Antibody Fv variants against an ankyrin repeat protein

The target is an ankyrin repeat domain-containing protein from Actinomycetes.

Target sequence: MTPAHRAVENKDLPRLRRLLDDGVDVEEVDGGLTLLQHAIDVELDEHIQTGEPLHVDVTAYLLARGADPLASPGGGAPPAGAASPAGGGSSCGGGSPGGGGTASALHMARVGGHWLAVSLMESWAERGR

Starting Fv, numbered sequentially along each chain: VH: EVQLVQSGAEVKKPGSSVKVSCKASGYTFNRYAISWVRQAPGQGLEWMGVIDPKFDYLNYAQKFQGRVTITADESTSTAYMELSSLRSEDTAVYYCARTSEYSYYNFAYWGQGTLVTVSS VL: NFMLTQPHSVSESPGKTVTISCTRSSGSIDSAYVQWYQQRPGSAPTTVIYENNKRPSGVPDRFSGSIDSSSNSASLTISGLKTEDEADYYCQSVDGSTFSAVFGGGTKLTVL

All structures and outcomes described here come from calculations on the interface, and none has been measured experimentally.

Trial 1 makes the mutation VL A32P in CDR-L1 of the starting design, which serves as the first reference. The alanine only grazes target I48. The variant is a far poorer predicted binder and cannot be placed reliably on the target. Since the alanine makes so little contact, proline probably acts by distorting the loop that carries VL Y33, which meets target H47, I48 and G113.

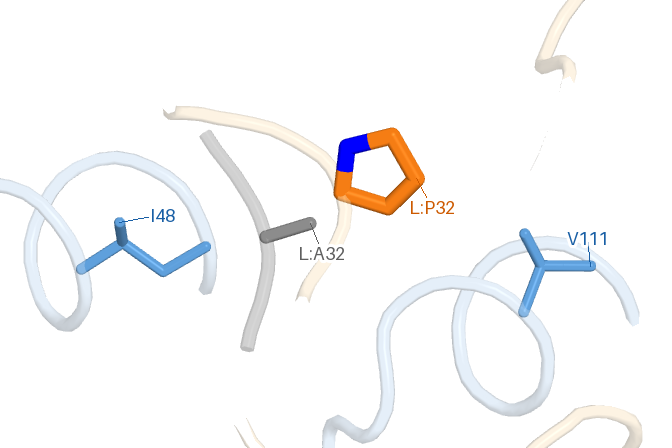
VL A32P near target I48 and V111, with the old side chain gray, the new one orange and target residues blue. Only one of the repeated predictions is pictured each time, with dashes for its possible hydrogen bonds; a bond that most other predictions lack is treated as absent in the text.

Trial 2 reverses a charge in CDR-L1 with VL D30R, where the aspartate rests against target Q49. The mutation is predicted to be tolerated without benefit, and the reference stays. The binder shifts, but arginine still lies against Q49, suggesting that the sign of the charge matters little here.

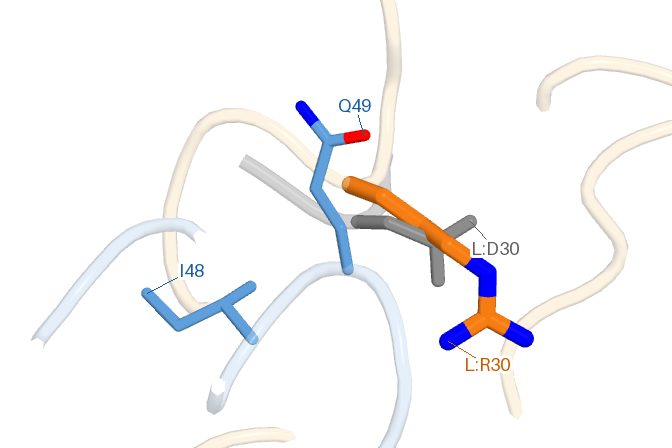
VL D30R with target I48 and Q49.

Trial 3, VH D52G, removes a CDR-H2 side chain that lightly touches target R110. The modelled interface is about as good as before, and the aspartate is kept. Glycine has no lasting contact, while the binder moves and VH Y104 gains a hydrogen bond to target H107. Either the aspartate contributes little or the new bond offsets its loss.

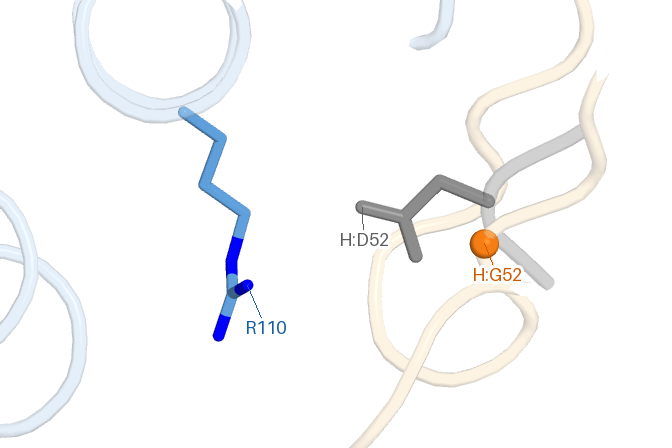
VH D52G with target R110.

Trial 4 tests VH Y102L in CDR-H3, where the tyrosine lies against target W115, V118 and S119. The calculation strongly disfavors it. No dependable binding position emerges, so this helical patch may need the reach and flat face of an aromatic ring, which leucine lacks despite being hydrophobic.

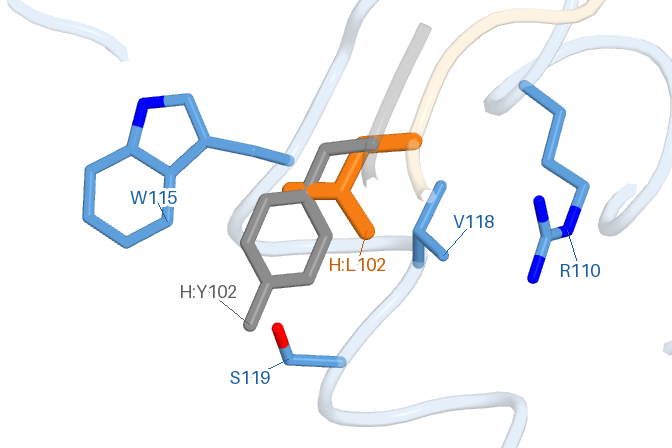
VH Y102L with target R110, W115, V118 and S119.

Trial 5 introduces VL F99T in CDR-L3, replacing a ring that contacts target A103, M108 and V111. This is predicted to impair binding. The binder's placement becomes uncertain, plausibly because threonine is too short to reach the surface that phenylalanine covers.

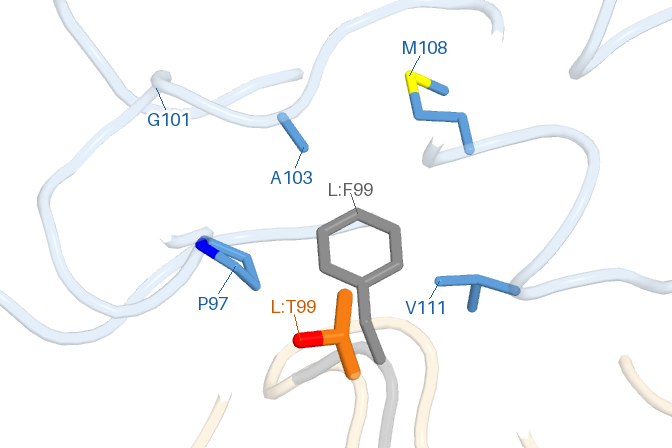
VL F99T with target A103, M108 and V111.

Trial 6, VH Y57L, changes the CDR-H2 tyrosine that sits against target H107. The modelled interface deteriorates sharply. There is no reliable complex to inspect, but a likely cost is the loss of ring-to-ring packing with the histidine.

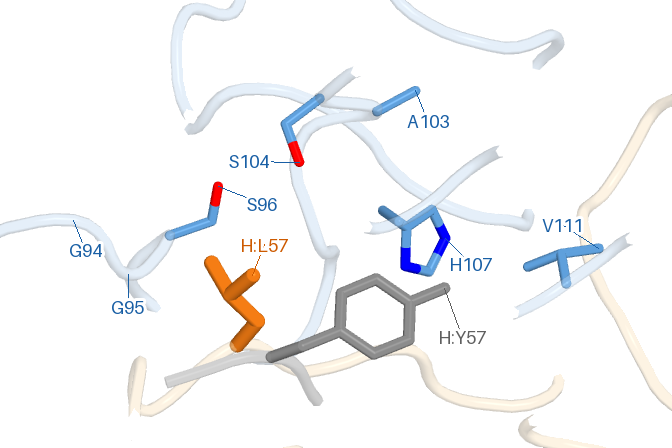
VH Y57L with target A103, H107 and V111.

Trial 7 makes VH Y104L in CDR-H3. The tyrosine touches target H107, R110 and V111, and its backbone hydrogen-bonds to that of R110. The mutation is predicted to be very damaging, and the start remains the reference. The variant has no well-defined binding position. Leucine could in principle keep the backbone bond, so the ring probably supplies important packing or holds the loop in shape.

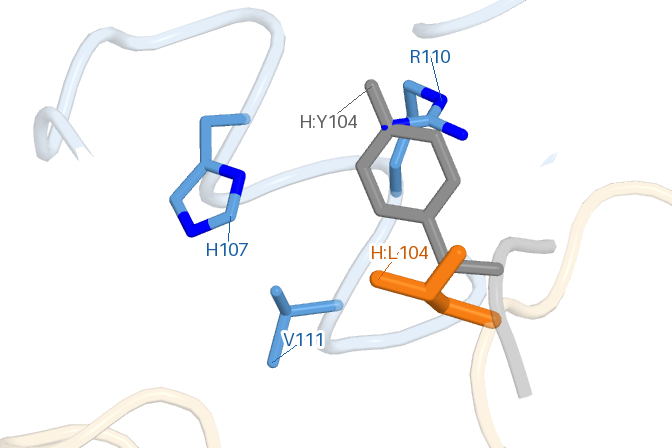
VH Y104L with target H107, R110 and V111.

Trial 8 returns to the aspartate beside target Q49 with VL D30L. The variant is a better predicted binder and becomes the reference. Leucine also contacts Q49, so the partner is unchanged. Because arginine brings no gain, removing the negative charge seems insufficient, and a nonpolar side chain probably suits this spot near target I48 better than either charge.

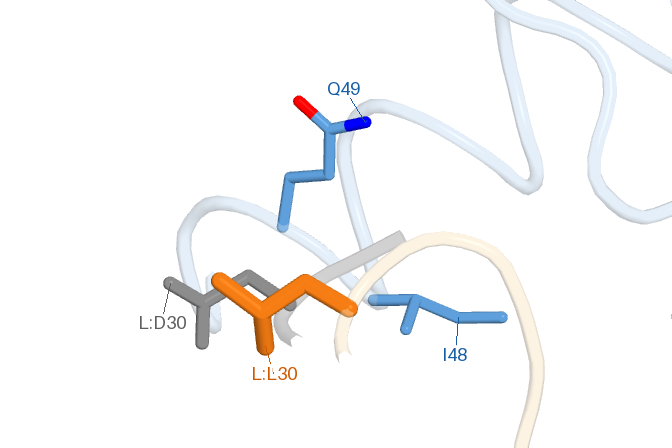
VL D30L with target I48 and Q49.

Trial 9 enlarges a CDR-H2 residue with VH N59Y, where the asparagine only brushes target A82 and A83. The calculation disfavors the mutation, and it is dropped. Tyrosine makes just a glancing contact with target G99. As the binder shifts, VL F99 reaches target H107 but VH Y104 loses target V111, so the added bulk may disturb central packing for little return.

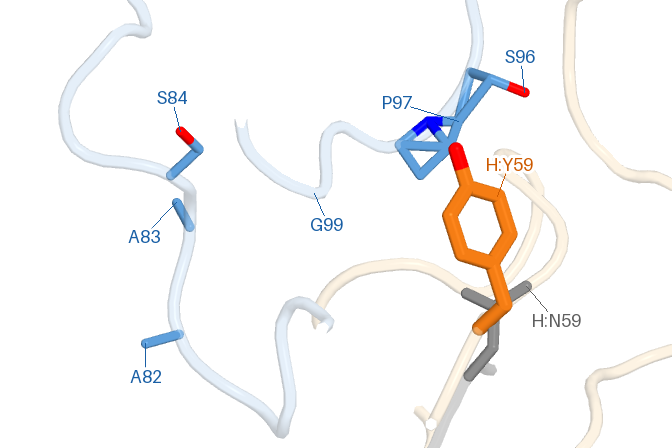
VH N59Y with target A82, A83 and G99.

Trial 10 combines VH Y57T and VH E101Q. The tyrosine lies against target H107, and the CDR-H3 glutamate has a backbone hydrogen bond with target R110. The pair is predicted to impair binding and is not kept. Threonine still meets H107, but glutamine only skims target R110 and V118. In the shifted complex, VH F55 loses target E122, while VH D52 gains a salt bridge to R110 and VL F99 reaches H107. The lost ring and the lost hydrogen bond are both plausible causes.

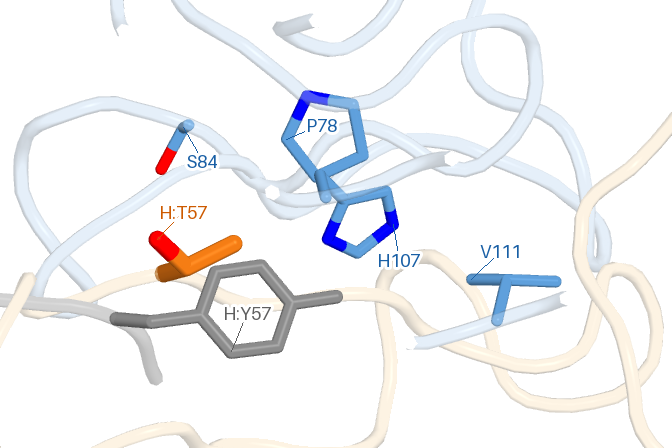
VH Y57T with target H107 and V111.

Trial 11 pairs VH K54E in CDR-H2 with VH S103Y in CDR-H3. The lysine forms a salt bridge with target E126, and the serine has faint contacts with target R110, V111 and G113. The result is a poorer predicted binder, leaving the reference unchanged. The binder moves, and tyrosine covers target V111, G112 and G113, while glutamate finds no stable partner. Trading a salt bridge for like charges may outweigh the added packing, although neither mutation is tested alone.

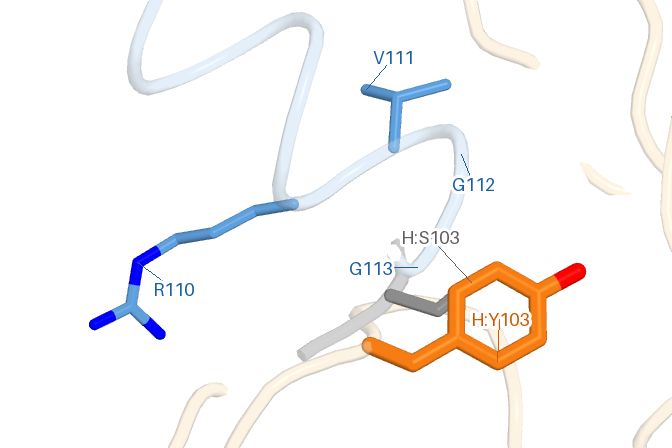
VH S103Y with target R110, V111, G112 and G113.

Trial 12 makes VH F55W in CDR-H2. The phenylalanine sits against target L70, L106 and E122, with a backbone hydrogen bond to target H107. The modelled interface improves, and this variant becomes the reference. Tryptophan keeps those contacts, extends to target A125, E126 and R129, and hydrogen-bonds to E122. Its larger ring and NH donor appear well matched to a hydrophobic patch with an acidic rim.

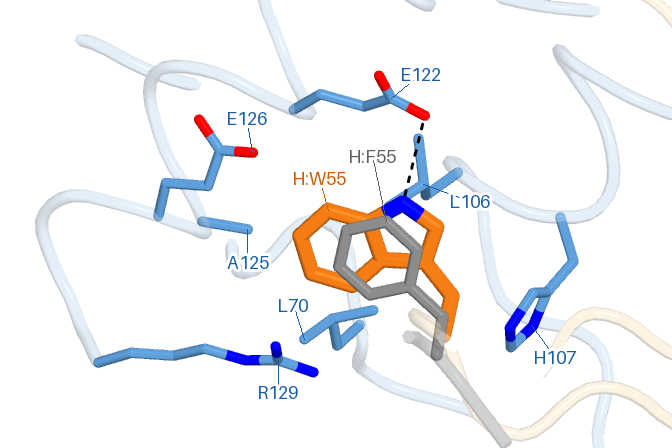
VH F55W with target L70, L106, H107, E122, A125, E126 and R129.

Trial 13 combines VH Y105M in CDR-H3 with VL F99E. Both original rings touch target V111, and the phenylalanine also meets target P79, A103 and M108. The calculation favors the pair, and both mutations enter the reference. Methionine and glutamate each contact only V111, while a shift of the binder brings VL L30 against target I48. Long, flexible side chains may let the binder settle while preserving a reach that threonine lacks at VL 99. Neither mutation can be credited individually.

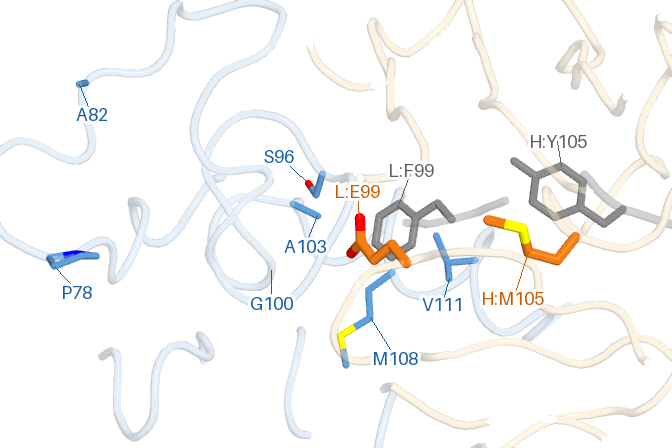
VL F99E and VH Y105M with target A103, M108 and V111.

Trial 14, VH E101S, shortens the glutamate that has a backbone hydrogen bond with target R110. The modelled interface deteriorates, so glutamate stays. Serine preserves the bond, but the binder moves, with VH Y102 gaining target G113 and VL L30 losing a backbone hydrogen bond to target Q49. That loss, or the removal of a negative charge near R110, could explain the result.

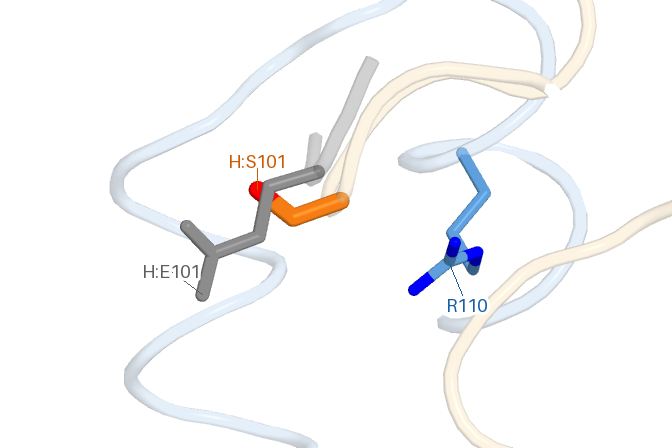
VH E101S with target R110.

Trial 15 tests VH N59S, at an asparagine that has no persistent target contact in the current reference. Predicted binding is essentially unchanged, and the mutation is not carried forward. Serine grazes target G95, and in the shifted complex VH L58 meets target P97 while VL L30 loses its backbone bond to target Q49. This peripheral position seems to accept a small residue more readily than tyrosine.

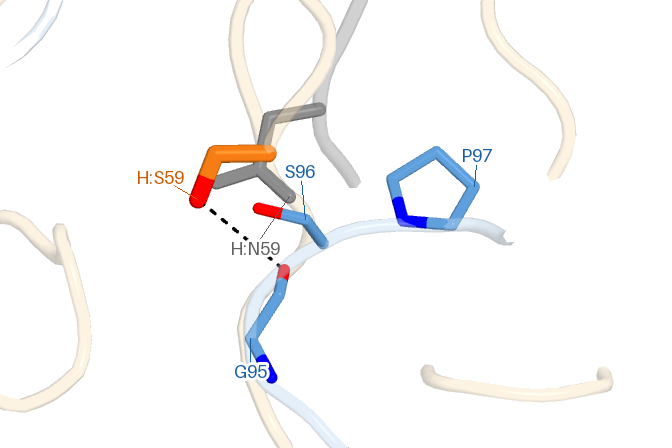
VH N59S with target G95, S96 and P97.

Trial 16 combines the reversion VH W55F with VL T98S in CDR-L3. The tryptophan covers target L70, L106, E122, A125 and E126, and the threonine lies on target G93 and G94. The pair is predicted to be damaging, and the reference stands. Phenylalanine gives up A125, E126 and the hydrogen bond to E122, while serine loses hold of the glycine loop. Trial 12 suggests that the reversion accounts for at least part of the decline, though the missing threonine methyl may also matter.

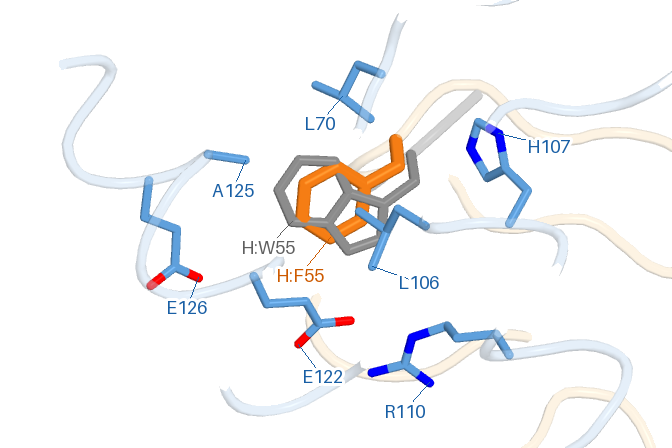
VH W55F with target L70, L106, E122, A125 and E126.

Trial 17 joins VL S28E in CDR-L1 with VL S97V in CDR-L3. These serines lightly touch target Q49 and G100, respectively. The pair is predicted to be tolerated but brings no advantage, and is not adopted. Glutamate hydrogen-bonds to Q49 and valine makes no consistent contact. The binder shifts and VL L30 loses its backbone bond to Q49, so one bond may simply replace another.

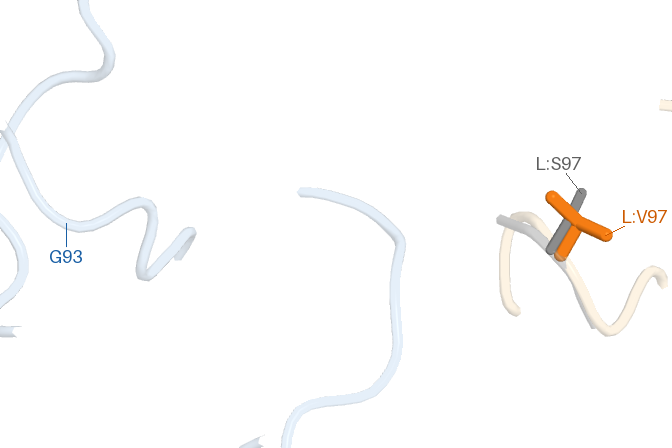
VL S97V with target G93.

The best design overall is the reference from trial 13, carrying VH F55W, VH Y105M, VL D30L and VL F99E. It is a far better predicted binder than the start, and its interface is modelled with confidence.

Final Fv: VH: EVQLVQSGAEVKKPGSSVKVSCKASGYTFNRYAISWVRQAPGQGLEWMGVIDPKWDYLNYAQKFQGRVTITADESTSTAYMELSSLRSEDTAVYYCARTSEYSYMNFAYWGQGTLVTVSS VL: NFMLTQPHSVSESPGKTVTISCTRSSGSILSAYVQWYQQRPGSAPTTVIYENNKRPSGVPDRFSGSIDSSSNSASLTISGLKTEDEADYYCQSVDGSTESAVFGGGTKLTVL

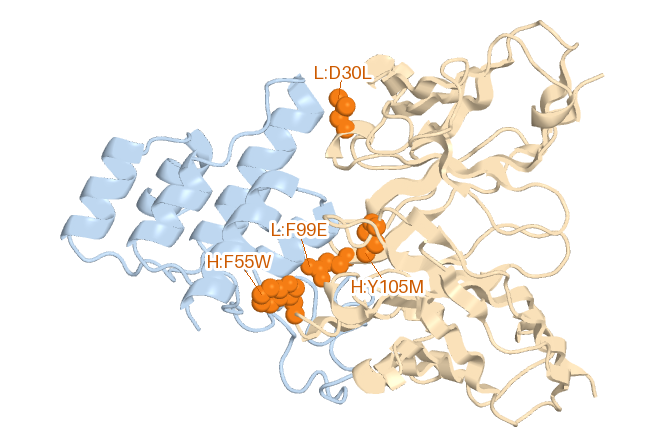
The whole final complex, with the target pale blue, the binder pale orange and side chains that differ from the start as orange spheres.

The predictions favor a binder that lays aromatic VH side chains across the target's helices. These are tryptophan at VH 55 against target L70, L106 and E122, and tyrosines at VH 57 against target H107, VH 102 against target W115 and V118, and VH 104 against target H107, R110 and V111. They also favor keeping VH E101 beside target R110. On the weaker evidence of paired mutations, they support VH K54 opposite target E126 and VL T98 on the target's glycine loop. Near target I48 and Q49, leucine is preferred to either charged residue tried at VL 30. Around target V111, VH M105 and VL E99 together are preferred to the original rings.

The calculations argue most strongly against leucine at VH 57, 102 or 104 and proline at VL 32. They also disfavor a short threonine at VL 99, serine at VH 101 and a bulky tyrosine at VH 59. The substitutions tried at VH 52, VL 28 and VL 97 make little predicted difference, suggesting some freedom at those positions.